The binder covers a surface of an HNH endonuclease signature motif containing protein from Enterobacteriaceae, where aromatic side chains lie between an acid-rich patch and a short strand. The binder is a nanobody, numbered sequentially along its chain. All structures and outcomes here come from prediction, and none has been measured.

Target: MTKTQIELEEVRDRLTICSGYEWEIYPKNNRYIVSEYGEIYTTIGKGRILKPSVMKSGYIRYNLENGHEYIHRIVSFTFWGDQTEDGLEVDHIDRNKSNNHYTNLRWVTRKENCNNRGRRSKK

Starting nanobody: QVQLVESGGGLVRPGGSLRLSCAASGSDFKLNITGWYRQAPGKQRELVARILASGSTNYADSVKGRFTISRDNAKNAVYLQMNSLKPEDTAVYYCNAEDQYTPNDDYWGQGTQVTVSS

Co-folded model of the target and the binder:
Amino acid sequence: MTKTQIELEEVRDRLTICSGYEWEIYPKNNRYIVSEYGEIYTTIGKGRILKPSVMKSGYIRYNLENGHEYIHRIVSFTFWGDQTEDGLEVDHIDRNKSNNHYTNLRWVTRKENCNNRGRRSKK
Amino acid sequence: QVQLVESGGGLVRPGGSLRLSCAASGSDFKLNITGWYRQAPGKQRELVARILASGSTNYADSVKGRFTISRDNAKNAVYLQMNSLKPEDTAVYYCNAEDQYTPNDDYWGQGTQVTVSS
């Protein structure tokens, strides 16, 4: 059963209140709600927080109803919009693949992504 | 370098309406995550409404049903329609935009005064 937009927004708002940080409806599939940190809540059924898979590469992936997707892409689609048609890819600014907070993610060209990999300094 | 410019503030009686506008100065800056915040004297700045590029919106509980945030991507502008205004809505309203290329630096406008009084 598909929830209404109002019902989805109510779940999103409750998640935001309870967690103390931002949650947003996933624009590519509104059955999922995505936190600013890269957590996913499914509204399918009674609802629950999904568990991710950590790949050997270090990237984090979720199995959604329409297939697998990497959380850095999901978060970037949600907060920054989808820029794959512009030939861009999502970069972890601090090079930490487990840090999928939206402020650590940006859309860059492949060349910019390669140039950035060795430039980051530690705090 | 980028300036956000608010307009549309003013003095209005309780129950009245105002429409705030936020636009970016500069030809290349596109509004993305954009929000309206307000600060009344002696209070902390608080989120009023926020809109993503996708059109997804969030509202403070105190304004739900009365305020509507919207965006016009062609004009690169964000609007806040404020209806059924109350004295409690009196504040300076600020536009804020987040940019993925300067993630530690938000852009803020200078603010526009909204005063609701009889």
């Amino acid at each position: 059963m598909t929830k209404t937009q109002i019902e989805l927004e109510e779940v999103r708002d409750r998640l935001t209140i309870c967690s103390g940080y931002e949650w947003e409806i996933y624009p590519k599939n509104n059955r999922y709600i995505v936190s600013e940190y890269g957590e996913i809540y499914t509204t399918i059924g009674k609802g629950r927080i999904l568990k991710p898979s950590v790949m050997k590469s270090g990237y984090i992936r979720y199995n959604l109803e329409n297939g697998h997707e990497y959380i850095h892409r999901i978060v970037s689609f949600t907060f920054w919009g989808d820029q794959t048609e512009d030939g861009l890819e999502v970069d972890h600014i601090d090079r930490n693949k487990s840090n999928n907070h939206y402020t650590n993610l940006r859309w860059v060209t492949r060349k910019e992504n390669c140039n950035n990999r060795g430039r980051r300094s530690k705090k | 370098q980028v300036q956000l410019v608010e307009s549309g503030g003013g003095l209005v009686r309780p129950g009245g309406s105002l429409r705030l506008s936020c636009a970016a100065s500069g030809s290349d800056f596109k509004l993305n995550i954009t929000g309206w915040y307000r600060q009344a004297p002696g209070k902390q700045r608080e989120l009023v409404a926020r809109i993503l590029a996708s059109g997804s919106t969030n509202y403070a509980d105190s304004v739900k049903g009365r305020f509507t945030i919207s965006r016009d991507n062609a004009k690169n502008a964000v609007y806040l329609q404020m209806n059924s205004l109350k004295p409690e809505d009196t504040a300076v309203y600020y536009c804020n935009a987040e940019d993925q290329y300067t993630p530690n630096d938000d852009y803020w406008g200078q603010g526009t005064q909204v005063t609701v009084s009889s």

## Variant 1

N58K+E98M+D99I+Q100D alters CDR2 and CDR3. N58 and D99 only graze the target, while E98 packs on target W80 and Y102, hydrogen-bonding to the latter, and Q100 contacts target W80, R106 and the W107 backbone. The variant ranks far worse than the start, with no reliable pose. Losing the two polar CDR3 contacts is a plausible cause, though no substitution is isolated.

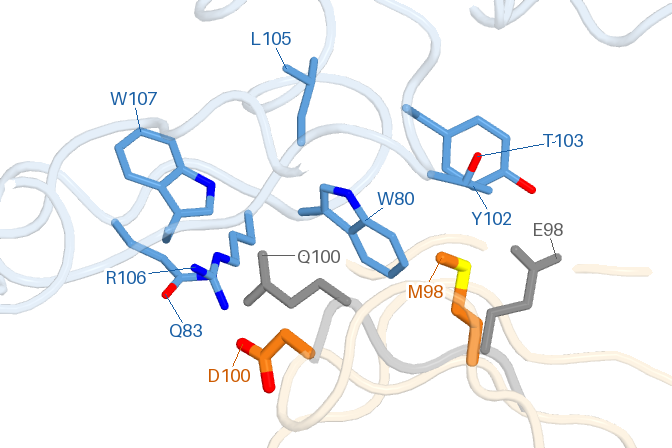
Q100D and E98M laid onto the earlier pose near target W80, Y102 and R106, with old side chains gray, new ones orange and target residues blue. Dashes in these pictures mark polar contacts in a single prediction; the text counts only contacts that most of the models share.

## Variant 2

In L52S+Y101T, the outgoing CDR2 leucine rests against target E24, and the CDR3 tyrosine packs on target R106 and hydrogen-bonds to the W107 backbone. The predicted effect is strongly negative, and the placement becomes uncertain. Both replacements are smaller and probably cover less surface.

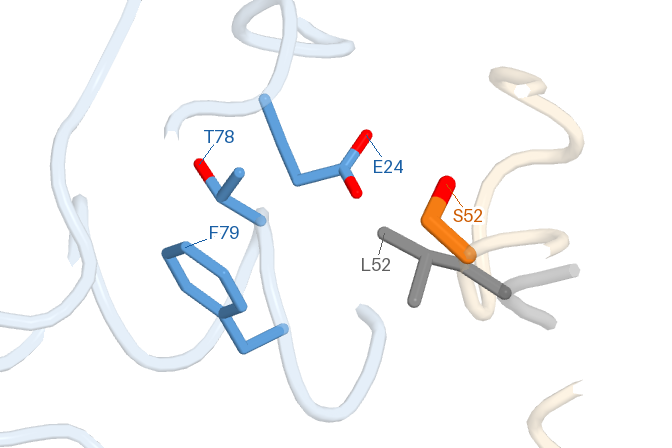
L52S beside target E24, T78 and F79.

## Variant 3

L52K+Y101V replaces the same partners of target E24, R106 and W107. This is a much poorer predicted binder, again without a settled pose. Lysine could in principle pair with E24, but any such gain apparently fails to offset the lost leucine and tyrosine.

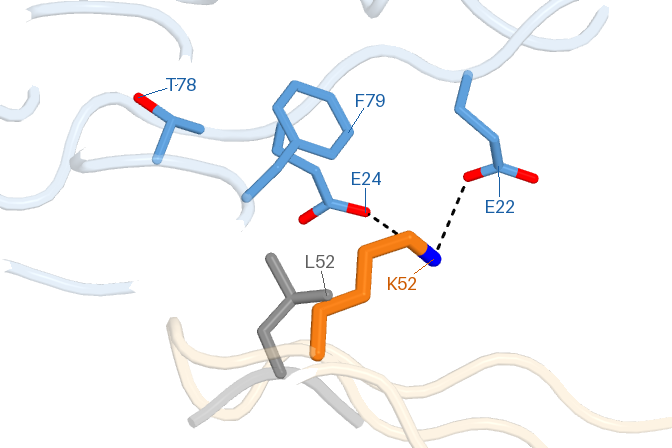
L52K near target E22, E24 and F79.

## Variant 4

S56Y+N58H changes CDR2, where S56 hydrogen-bonds to target E24 and N58 sits loosely by R12, D13, E22 and E24. It ranks worse and yields no dependable pose. Two rings may be hard to accommodate in this polar patch.

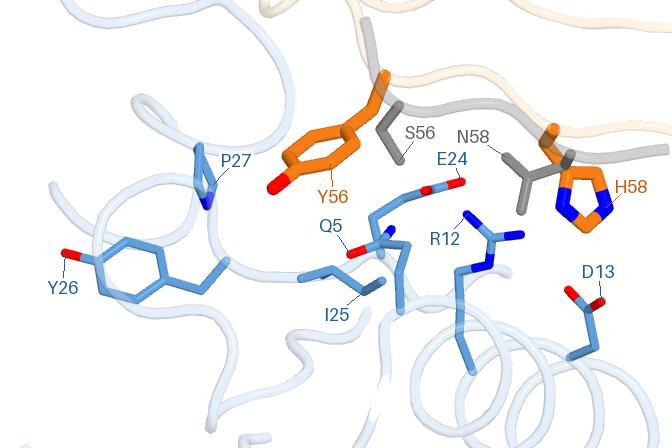
S56Y and N58H near target R12, D13 and E24.

## Variant 5

N32S+I33V+L52E+N58L spans CDR1 and CDR2. N32 contacts target W80, I33 packs on F79, W80 and Y102, L52 meets E24, and N58 barely engages. The set is predicted to diminish binding sharply, leaving the pose unresolved. Reduced aromatic packing and an acid next to target E24 could both contribute.

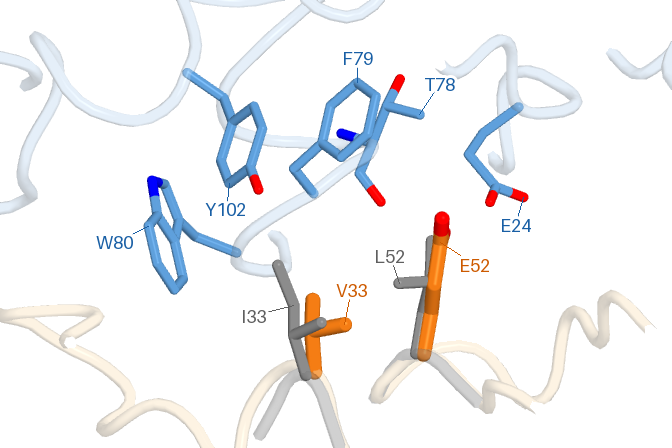
I33V and L52E laid onto the earlier pose near target E24, F79, W80 and Y102.

## Variant 6

L31Y replaces a CDR1 leucine with no steady target contact. The variant ranks better and becomes the running best. Y31 packs on target Q83 and hydrogen-bonds to D86, although binder N32 stops packing on W80. Tyrosine's reach and hydroxyl probably let it engage a polar rim that leucine leaves unused.

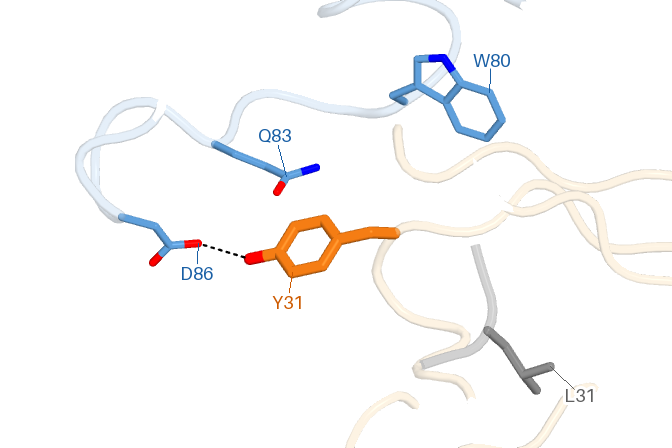
L31Y near target W80, Q83 and D86, with the old binder laid onto the new pose.

## Variant 7

R50E+L52Y+S54V+Y101H removes the arginine that forms a salt bridge with target E22 and a hydrogen bond to Y102. L52, S54 and Y101 pack on target E24, P27 and R106, respectively. The variant ranks far below the running best and cannot be placed confidently. Reversing the charge opposite E22 is a likely liability, but the other substitutions may share responsibility.

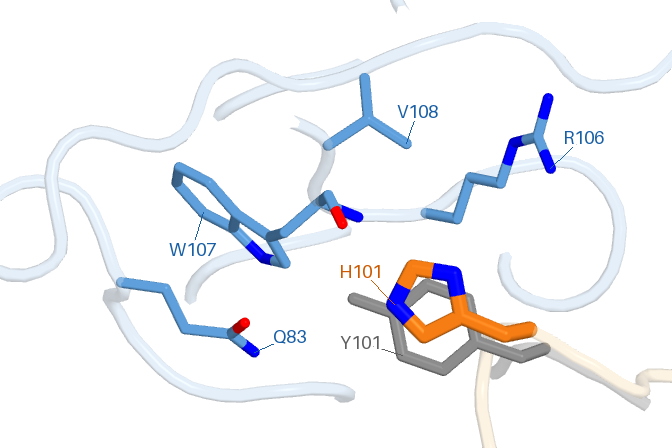
Y101H near target Q83, R106 and W107.

## Variant 8

L52Y+E98Q exchanges the leucine against target E24 and the glutamate hydrogen-bonded to Y102. The predicted effect is negative. Y52 adds packing on target F79, and Q98 keeps the Y102 bond while touching W80, but binder R50 loses its own bond to Y102. That loss may outweigh the extra packing.

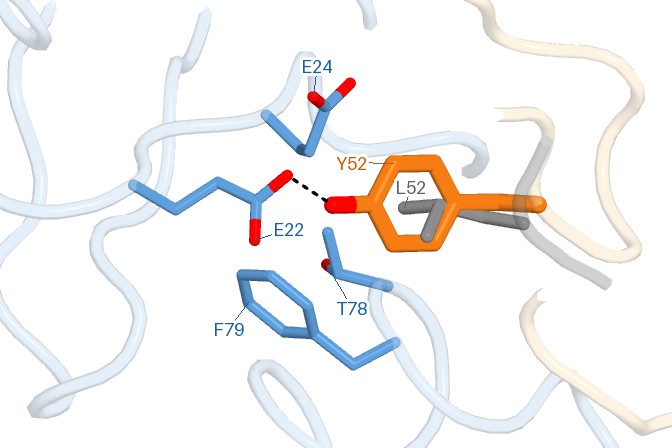
L52Y near target E22, E24 and F79.

## Variant 9

I33F enlarges the residue packed on target F79, W80 and Y102. It alone is predicted to diminish binding greatly. F33 touches the same three rings, but other binder contacts shift: R50 trades its Y102 bond for a salt bridge with E24, N58 loses its bond to E24, and Y101 leaves R106. The ring seems to fit poorly enough to displace its neighbors.

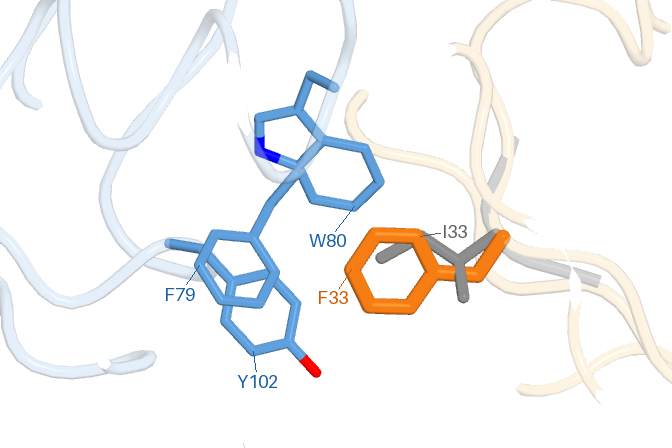
I33F against target F79, W80 and Y102.

## Variant 10

I33Q+T57I replaces that same isoleucine among the target aromatics, plus a CDR2 threonine whose backbone bonds to target R12. The result is a poorer predicted binder. I57 keeps the backbone bond, whereas Q33 gives up the aromatic packing for a bond to the target F79 backbone. The neighbors shift as with I33F, suggesting that isoleucine's shape helps seat the interface.

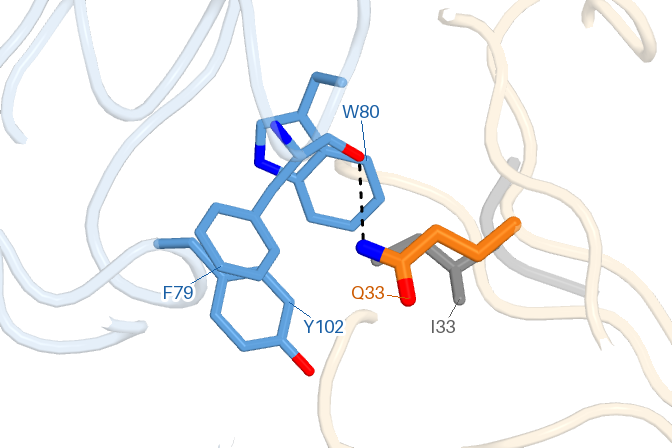
I33Q beside target F79, W80 and Y102.

## Variant 11

S54T+N58R alters two CDR2 residues: S54 packs on target P27, and N58 now hydrogen-bonds to E24. The pair is predicted to boost binding and joins Y31 in the running best. T54 still meets P27, while R58 forms salt bridges with target D13 and E24 and hydrogen-bonds to T16 and the W23 backbone. A long cation suits this acidic patch, even near the positive target R12, and is the likelier source of the gain, though it is not tested alone.

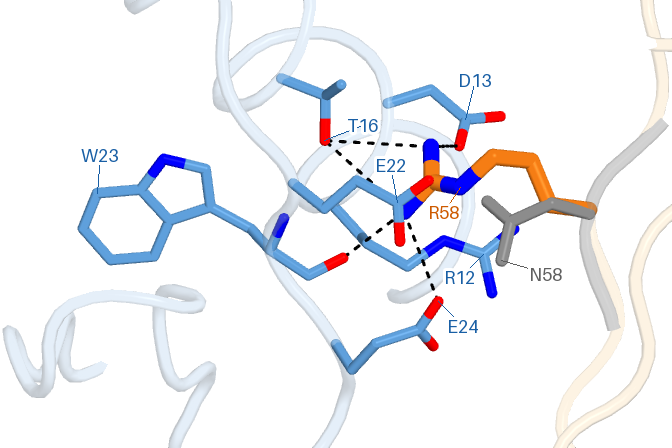
N58R among target R12, D13, T16, W23 and E24.

## Variant 12

L52P replaces only the leucine lying against target E24. It ranks far worse, and no credible pose emerges. Proline probably both removes packing and distorts the CDR2 backbone at this position.

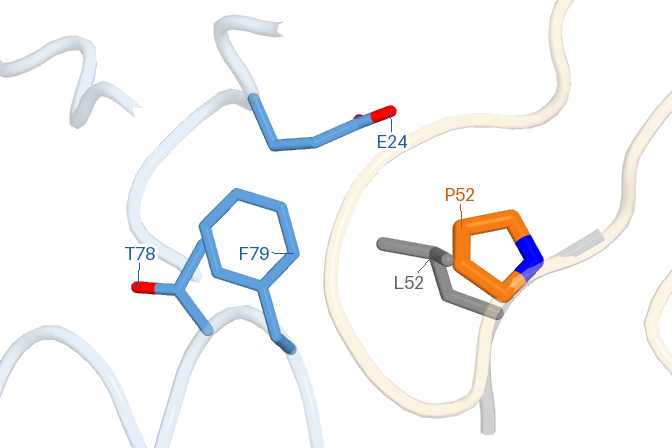
L52P laid onto the earlier pose near target E24, T78 and F79.

## Variant 13

In T57M+P103D, the original threonine bonds through its backbone to target R12, and the CDR3 proline packs on target T103. The predicted effect is negative. M57 only brushes R12, and D103 has just a glancing contact with target R120. Two established contacts go without real replacement, which likely explains the decline.

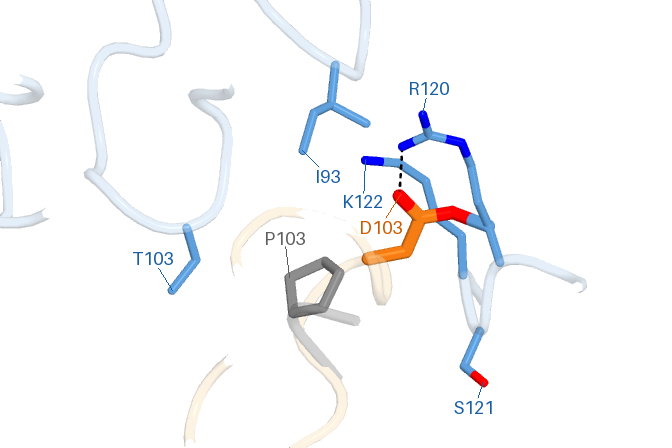
P103D near target I93, T103 and R120.

## Variant 14

S56N replaces a serine now hydrogen-bonded to target R12 and E24. The ranking is essentially unchanged, and the running best keeps serine. N56 bonds to the target I25 backbone instead, so one small polar residue appears able to stand in for another.

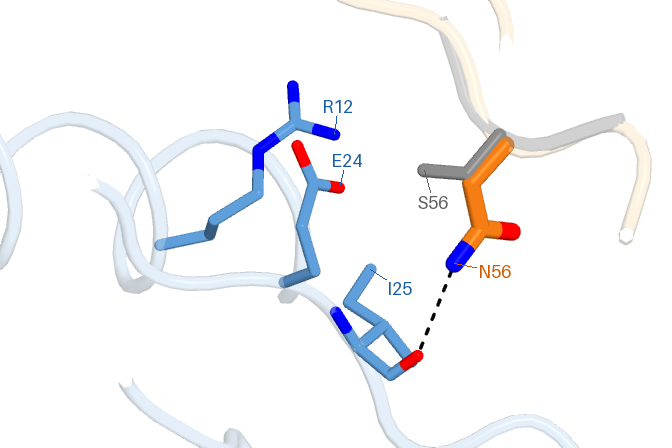
S56N near target R12, E24 and I25.

## Variant 15

I33L+S56P+T57P+Y101M affects all three loops. I33 packs on target W80 and Y102, S56 bonds to R12 and E24, T57 to R12, and Y101 engages R106 and W107. This is a far poorer predicted binder. Both prolines retain backbone bonds to target R12, but L33 loses W80, P56 loses E24, and M101 makes no steady contact. Binder Q100 also leaves R106, so a loosened CDR3 probably contributes.

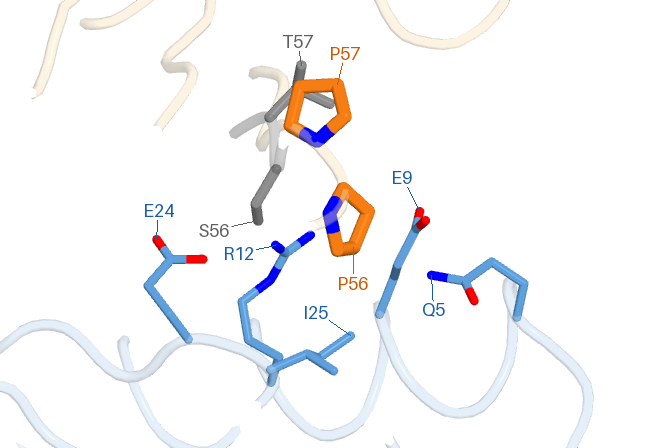
S56P and T57P near target E9, R12, E24 and I25.

## Variant 16

K30R+N32L+A53P+N104D changes residues with no steady target contact, apart from A53, which grazes target W80. The variant ranks better and becomes the running best. P53 packs on W80, while the other three remain out of contact. Elsewhere, binder L52 gains target F79, Y101 gains W107, and P103 gains I93. Proline may fill space and steady CDR2, but the credit cannot be divided.

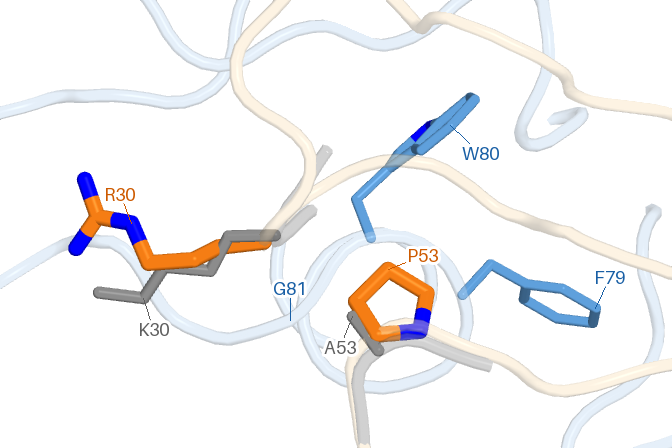
A53P and K30R near target F79, W80 and G81.

## The resulting design

The overall best is variant 16, carrying K30R+L31Y+N32L+A53P+S54T+N58R+N104D. It ranks far better than the start, with a confidently predicted interface.

Final nanobody: QVQLVESGGGLVRPGGSLRLSCAASGSDFRYLITGWYRQAPGKQRELVARILPTGSTRYADSVKGRFTISRDNAKNAVYLQMNSLKPEDTAVYYCNAEDQYTPDDDYWGQGTQVTVSS

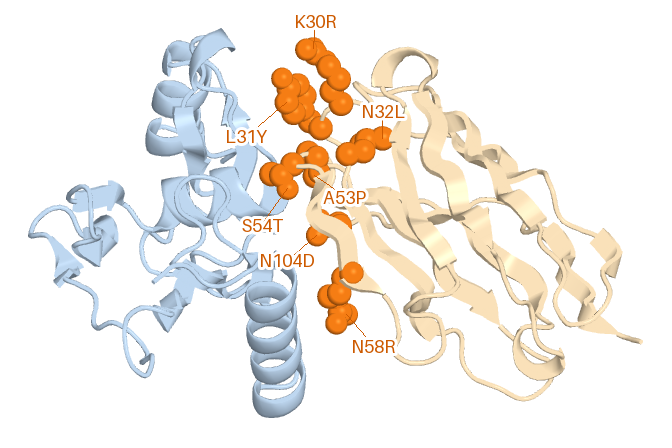
The whole final complex, with the target pale blue, the binder pale orange and side chains that differ from the start as orange spheres.

At the target's aromatic cluster of F79, W80 and Y102, the predictions favor compact nonpolar side chains: binder I33, L52 and P53. Toward the acidic patch they favor cations. In the final model, binder R50 and R58 both pair with target E22, R58 having changed partners, and framework K64 pairs with D13. Binder position 56 suits a small polar residue, and T57 holds target R12 through its backbone.

Across the rest of the surface, the predictions favor binder Y31 against target Q83, E98 bonded to Y102, Q100 and Y101 along R106 and W107, and P103 against I93 and T103. They argue most clearly against phenylalanine at binder position 33 and proline at 52. Acids facing target E22 or E24, and replacements of binder Y101, also look best avoided, although these appear only in combination with other substitutions.